# Nanobody replacements at a Tox-REase-9 surface

A loop tryptophan is the most distinctive residue of this site on a Tox-REase-9 domain-containing protein from Actinomycetes. Around it lie a proline-bearing loop, acidic side chains and the end of a helix. The binder is a nanobody. All structures and binding effects described here are computed, and none is measured.

Target sequence: MSYKNALGAGCDFEVTLPSGLRPDAVDWKNRVVRELKSDAKSSQATGRRQLKQYVAELEEMTGQSWTGHLDTYKRFG

Starting nanobody: QVQLVESGGGSVQAGGSLRLSCAASGKDLKVYILGWFRQAPGKEREGVAALVGYLGETYYADSVKGRFTVSLDNAKNTVYLQMNSLKPEDTALYYCAANPGRIPDKLLPSEYKYWGQGTQVTVSA

Predicted structure:
């Protein structure tokens, strides 16, 4: 099942923030931003850093609190 | 930098309709707060309608409620102002505006960073 299908219709997958940052999915109504990475340790660390940047911009942009959520998929298989 | 270009202005008899378009280049308008403004000769620019692109929330000046509708077409990266039941008092130069950050008063011109050049609407009796 693809990431888009797993998250359903509530997320926007075609977002480029005013800064040029491109989160993998944005739930505008629930104020959750998501990034999809492999389960590799380095990929997860990169995803967490990216989410901090996304959250910071979205909070400045909207004046509301946001949650970053890291999604992972298994390599090999 | 977002560039905004309005079109669709013209002359129409009272009671008629026009649709204004505002096309953007380079940036997706859905992550902006979008506004339509108008200015008649000798008057201050005033807010007409606004839309929060990413939520679809709309705001209207009392003078246009029920007659004007703002909308966004993401695929065309174009915001529209549908103007129905036009009156001579709607005659003005109409401007499209966009802002990347939140705005407390979405109909206040000073809150907006990016502006188009305007398109003239003339409504005759």
């Amino acid at each position: 099942m693809s990431y888009k299908n797993a998250l359903g219709a509530g997320c926007d997958f075609e977002v480029t923030l005013p800064s040029g940052l491109r989160p993998d999915a944005v739930d505008w109504k629930n104020r959750v931003v998501r990034e999809l990475k492999s389960d590799a340790k380095s990929s997860q660390a990169t995803g967490r850093r990216q989410l901090k940047q996304y959250v910071a911009e979205l909070e400045e942009m909207t004046g509301q609190s946001w949650t970053g959520h890291l999604d992972t998929y298994k390599r090999f298989g | 930098q977002v560039q905004l270009v309005e079109s669709g202005g013209g002359s129409v008899q009272a009671g008629g309709s026009l649709r204004l378009s505002c096309a953007a280049s380079g940036k997706d308008l859905k992550v902006y707060i979008l506004g339509w403004f108008r200015q008649a000769p000798g008057k201050e620019r005033e807010g007409v309608a606004a839309l929060v692109g990413y939520l679809g929330e709309t705001y209207y000046a009392d003078s246009v409620k029920g007659r004007f509708t703002v909308s966004l077409d993401n695929a065309k990266n174009t915001v529209y102002l549908q103007m129905n039941s036009l009156k001579p008092e709607d005659t003005a130069l109409y401007y499209c505006a966009a802002n990347p950050g939140r705005i407390p008063d979405k109909l206040l011109p000073s809150e907006y960073k990016y502006w188009g050049q305007g398109t003239q609407v003339t409504v005759s009796a």

Numbering runs sequentially along each chain and follows no antibody scheme. Each round modifies the current lead, initially the starting design, and is compared with it.

## The hydrophobic patch and its CDR1 edge

Round 1 combines the binder replacements Tyr54Thr and Pro100Glu. Tyr54 in CDR2 rests against the target's Trp28, Met61 and Thr62, and Pro100 in CDR3 against its Pro18. Predicted affinity falls sharply, and the complex cannot be modelled reliably. Losing an aromatic ring or bringing charge to a nonpolar spot could each be responsible.

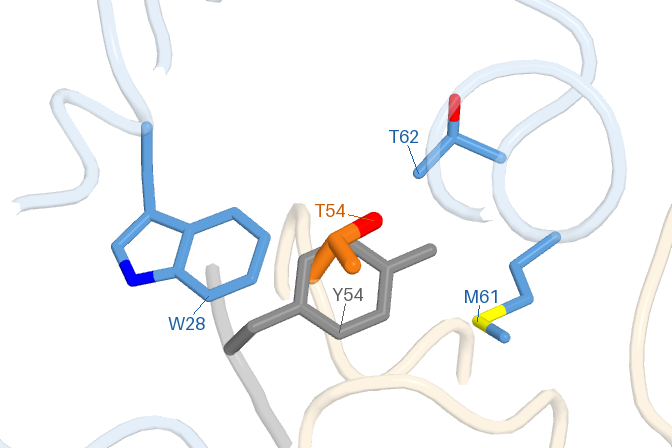
Tyr54Thr beside target Trp28, Met61 and Thr62, with the old side chain gray, the new one orange and target residues blue. These views use one predicted model apiece and draw its polar contacts as dashes; the text follows the consensus of the predictions, so the two can differ.

Round 2 tests Pro100Phe alone, at the same contact with target Pro18. The design ranks lower and has no dependable binding geometry. Phenylalanine is nonpolar too, so its bulk may be the problem.

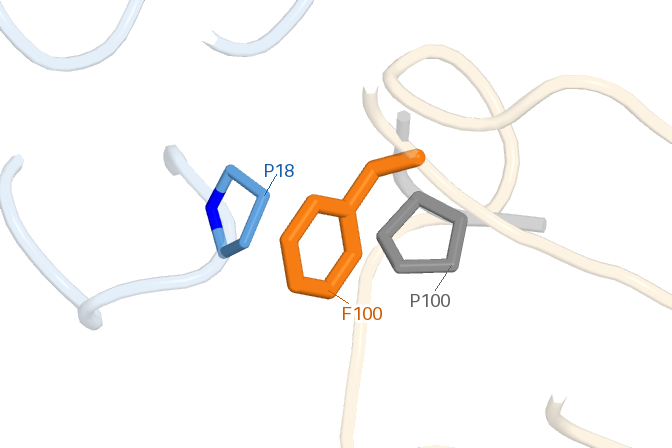
Pro100Phe beside target Pro18.

Round 3 makes Lys30Tyr in CDR1. The lysine forms a salt bridge with target Asp12, hydrogen-bonds to the Glu14 backbone and lies against Val15. The replacement is predicted to weaken binding greatly, and the nanobody's placement becomes uncertain. Loss of the charge pair is a likely cause.

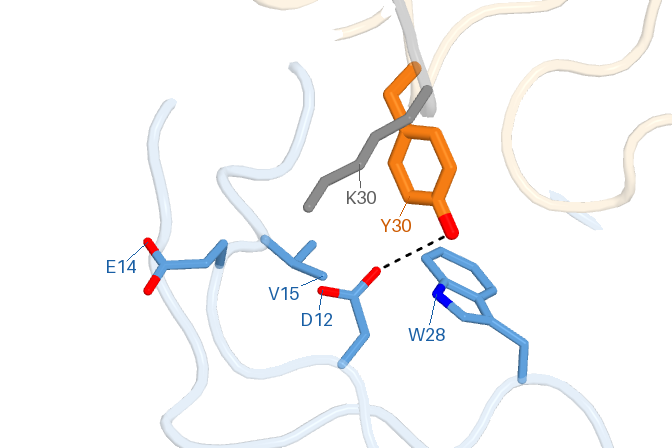
Lys30Tyr with target Asp12, Glu14, Val15 and Trp28.

In round 4, Tyr32Met changes a CDR1 residue that only grazes target Pro18. Predicted affinity is essentially unchanged, and the starting design stays the current lead. Methionine makes no persistent contact, suggesting that the ring contributes little at this stage.

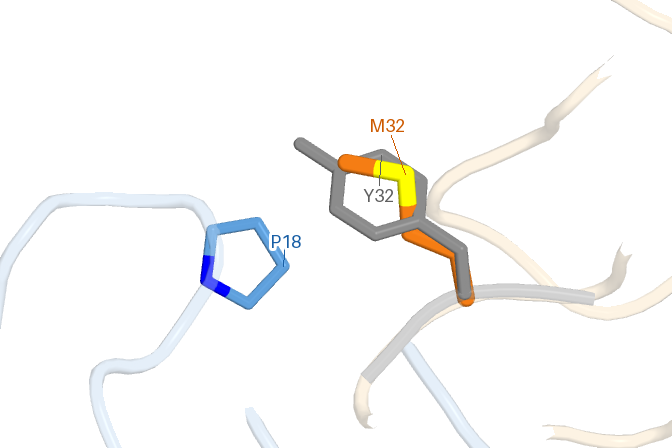
Tyr32Met near target Pro18.

## CDR3 and CDR2 at the helix end

Round 5 pairs Lys27Val with Arg102Gly. In CDR1, Lys27 hydrogen-bonds to the target's Pro18 backbone. In CDR3, Arg102 shares a backbone-to-backbone hydrogen bond with Met61 and leans on Thr62. The pair ranks lower, without a trustworthy model of the complex. Valine has no side-chain donor and glycine may loosen CDR3, but their effects cannot be separated.

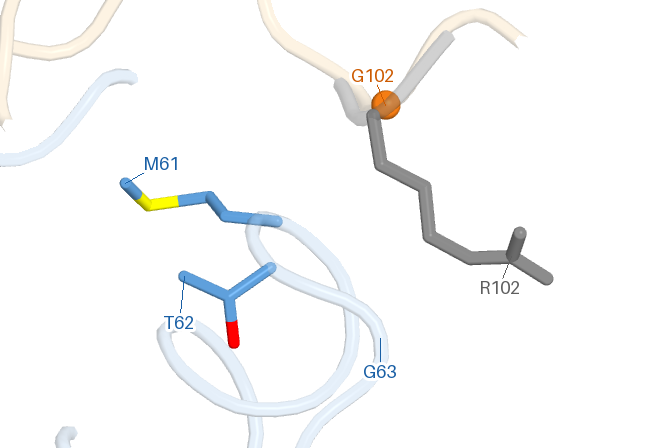
Arg102Gly with target Met61, Thr62 and Gly63.

Round 6 tries Arg102Tyr, again at the contact with target Met61 and Thr62. Predicted affinity rises, and this becomes the current lead. Tyr102 keeps those contacts, adds a backbone hydrogen bond with Glu60 and extends its packing to Gly63. The flat ring probably settles over the helix end, holding the main chain where it can pair with the target's.

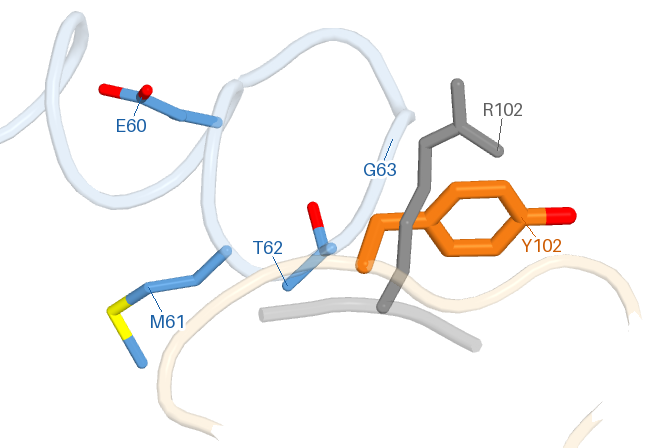
Arg102Tyr with target Glu60, Met61, Thr62 and Gly63.

Round 7 applies Pro100Ser and Tyr102Leu, altering the contact with target Pro18 and the ring over Thr62 and Gly63. Together they are predicted to destabilize the complex. Ser100 still meets Pro18, whereas Leu102 retains only the backbone bond to Met61. The lost contacts point to position 102, although serine may share the cost.

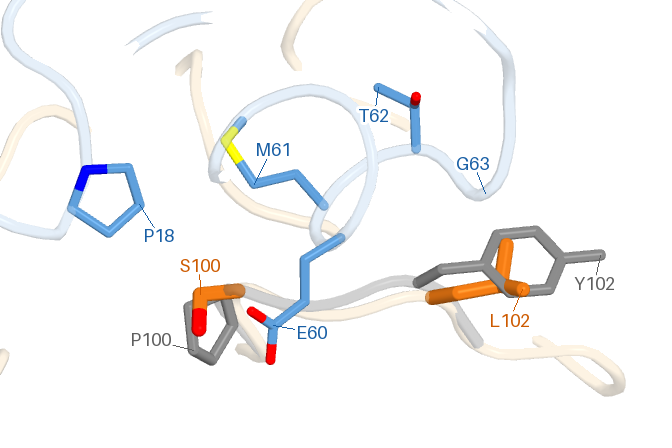
Tyr102Leu and Pro100Ser with target Pro18 and Glu60 through Gly63.

Round 8 brings Tyr54Trp and Pro100Ala. In the current lead, Tyr54 contacts target Trp28 and Thr62 and hydrogen-bonds to the Met61 backbone, while Pro100 touches Pro18. This design ranks higher, and both replacements carry forward. Trp54 gives up the hydrogen bond but lies against Trp28, Met61 and Thr62, and Ala100 still reaches Pro18. The broader ring may cover the patch better, or alanine may ease the shape of CDR3; neither is tested alone.

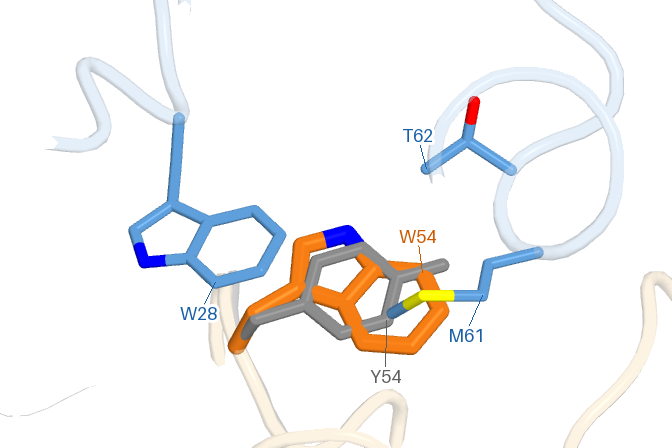
Tyr54Trp with target Trp28, Met61 and Thr62.

## Around the target's Trp28

Round 9 introduces Val31Tyr in CDR1, where the valine sits among target Pro18, Trp28 and Met61. Predicted affinity falls steeply. Tyr31 keeps these partners, reaches Val15 and Thr16, and hydrogen-bonds to the Thr16 backbone. Its neighbours lose contacts, however: the Lys27 bond to Pro18, Lys30 against Val15, and Tyr32 against Pro18. The large ring seems to gain its own contacts by displacing the rest of CDR1.

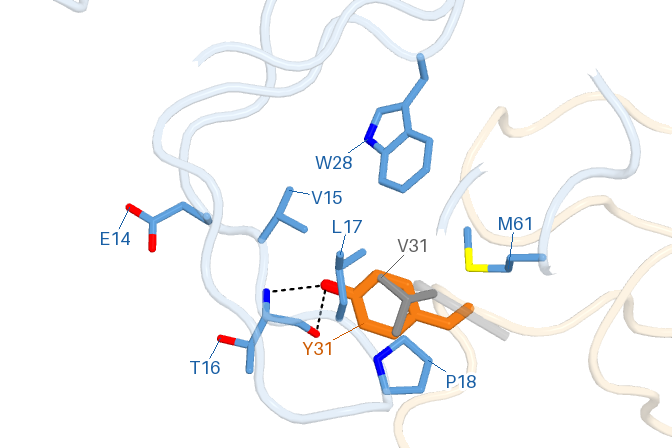
Val31Tyr with target Glu14 through Pro18, Trp28 and Met61.

Round 10 combines Ile33Leu and Leu55Glu. Ile33 in CDR1 brushes target Met61, and Leu55 in CDR2 rests on Trp28. The variant ranks lower. Neither new residue holds a lasting contact with the target. Losing nonpolar cover on Trp28 is a plausible reason, though the change at 33 may also matter.

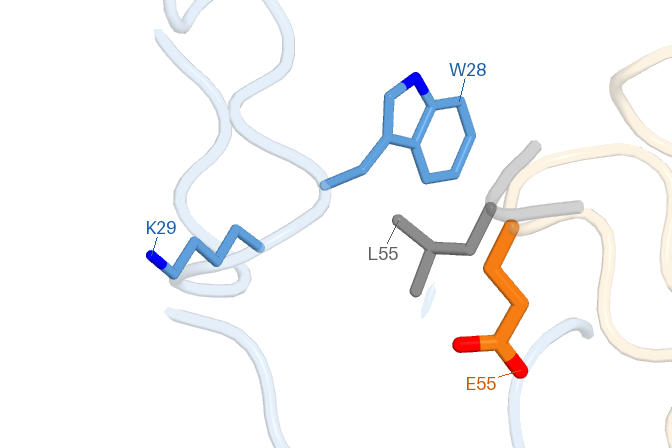
Leu55Glu near target Trp28 and Lys29.

Round 11 joins Lys30Tyr with Leu55Asp, replacing the binder's partners for target Asp12, Glu14 and Val15 and for Trp28. The prediction is a much less stable complex. Tyr30 touches and hydrogen-bonds to Asp12 and Trp28, but lacks the salt bridge and the Glu14 bond, while Asp55 finds no regular partner. Since Lys30Tyr alone ranks far lower in round 3, it could explain much of this drop.

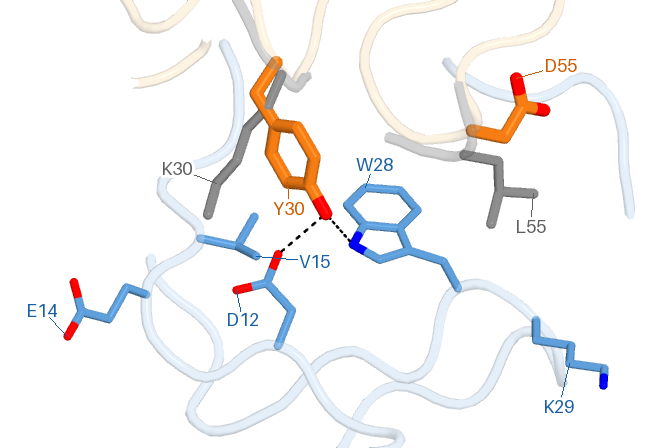
Lys30Tyr and Leu55Asp with target Asp12, Glu14, Val15, Trp28 and Lys29.

## The acidic edges

Round 12 makes Gly101Lys in CDR3, where glycine just skims target Glu60 and Met61. The replacement is predicted to strengthen binding and joins the current lead. Lys101 lies along Glu60 and forms a salt bridge with it. The gain likely comes from placing a long, positive side chain beside this acid.

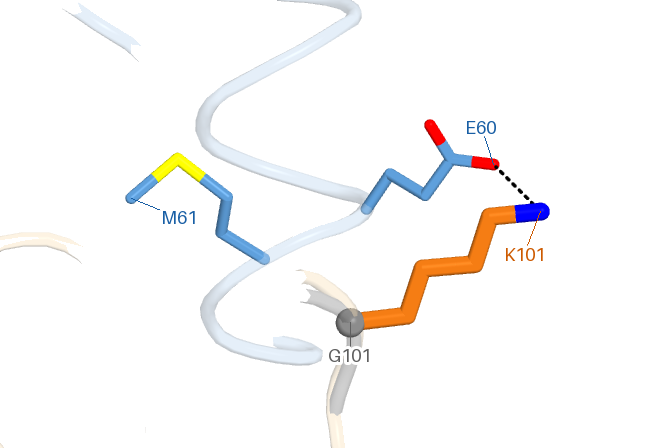
Gly101Lys with target Glu60 and Met61.

Round 13 tests Lys30Leu at the contact with target Asp12, Glu14 and Val15. Predicted affinity falls. Leucine makes only glancing contact with Asp12. Like tyrosine, it lacks the charged amino group that this position appears to need.

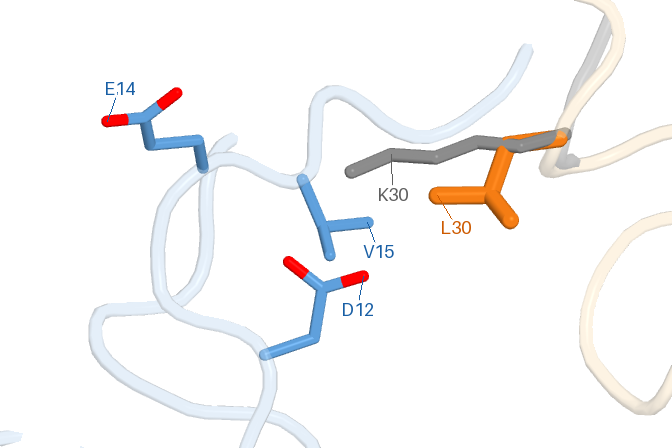
Lys30Leu with target Asp12, Glu14 and Val15.

In round 14, Tyr102Asp changes the residue spanning target Glu60 through Gly63. It ranks below the current lead. Asp102 keeps the Met61 backbone bond and the Thr62 contact, but loses Glu60 and Gly63. As with leucine, a side chain without the ring apparently supports the backbone pairing less well, and negative charge near Glu60 may add to the cost.

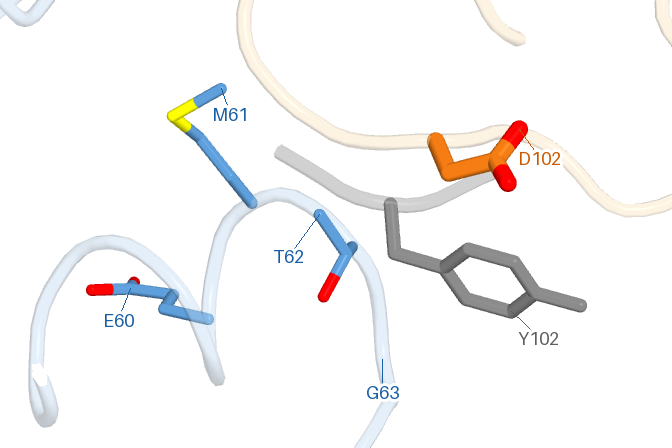
Tyr102Asp with target Glu60, Met61, Thr62 and Gly63.

## CDR1 along the proline loop

Round 15 pairs Tyr32Leu with Ile33Leu. Tyr32 now rests on target Pro18, and Ile33 lightly touches Met61. Binding is predicted to weaken. Leu32 scarcely reaches Pro18 and Leu33 has no consistent contact, although the binder's Lys27 gains packing against Pro18. Reduced contact at either replaced position could be the cause.

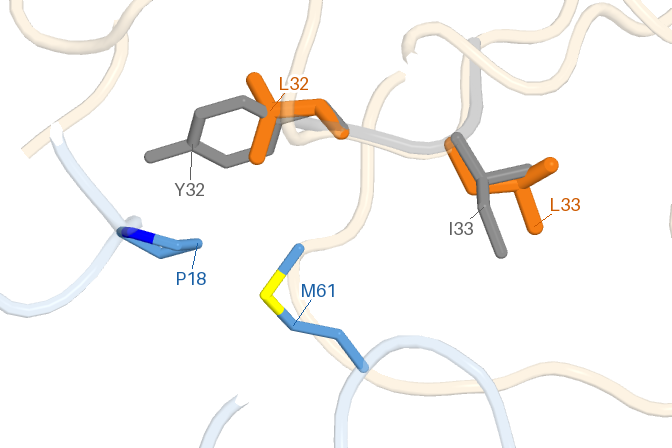
Tyr32Leu and Ile33Leu with target Pro18 and Met61.

Round 16 tries Lys27His, where lysine hydrogen-bonds to the target's Pro18 backbone. The ranking is about level, and the current lead keeps lysine. His27 lies against Pro18 instead, which may offset the lost bond.

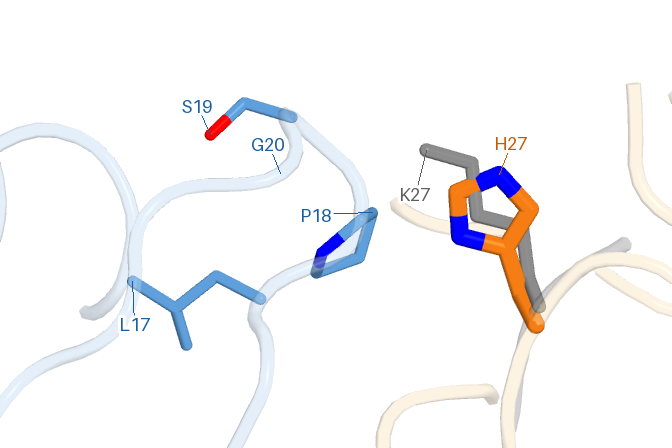
Lys27His with target Leu17, Pro18, Ser19 and Gly20.

## The resulting interface

The best design is the one from round 12, carrying Tyr54Trp, Pro100Ala, Gly101Lys and Arg102Tyr. It ranks far higher than the start, and its interface is predicted with confidence.

Final nanobody: QVQLVESGGGSVQAGGSLRLSCAASGKDLKVYILGWFRQAPGKEREGVAALVGWLGETYYADSVKGRFTVSLDNAKNTVYLQMNSLKPEDTALYYCAANAKYIPDKLLPSEYKYWGQGTQVTVSA

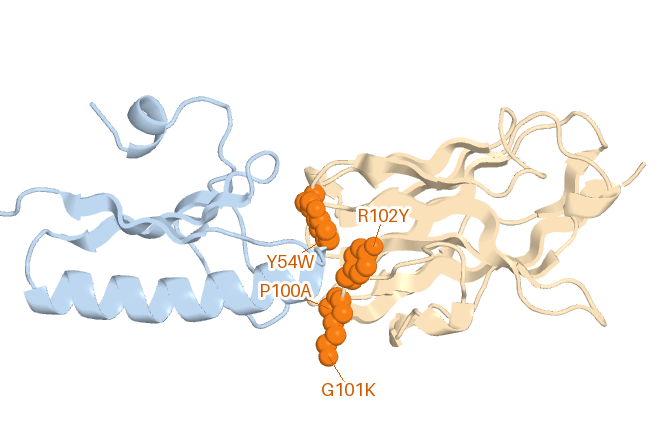
The final complex, with the target pale blue, the binder pale orange and side chains that differ from the start as orange spheres.

The predictions favor a closely fitted nonpolar centre with positive charges at its edges. On the binder, compact Val31 fits among target Leu17, Pro18, Trp28 and Met61. Trp54 covers Trp28, Met61 and Thr62, with Leu55 also on Trp28, and a small residue at 100 meets Pro18. The support for Trp54 and Ala100 applies to them as a pair.

At the edges, the models prefer binder Lys30 for target Asp12 and the Glu14 backbone, and Lys101 for Glu60. Tyrosine is the best residue tried at 102, where it covers Thr62 and Gly63 while its backbone pairs with Glu60 and Met61. Histidine at 27 and, in the starting design, methionine at 32 are tolerated.

The predictions argue against large rings at 31 or 100, uncharged residues at 30, and aspartate at 102. Acids at 55 or 100, threonine at 54, leucine at 33, and glycine or leucine at 102 also look unfavourable, though they are seen only alongside other replacements.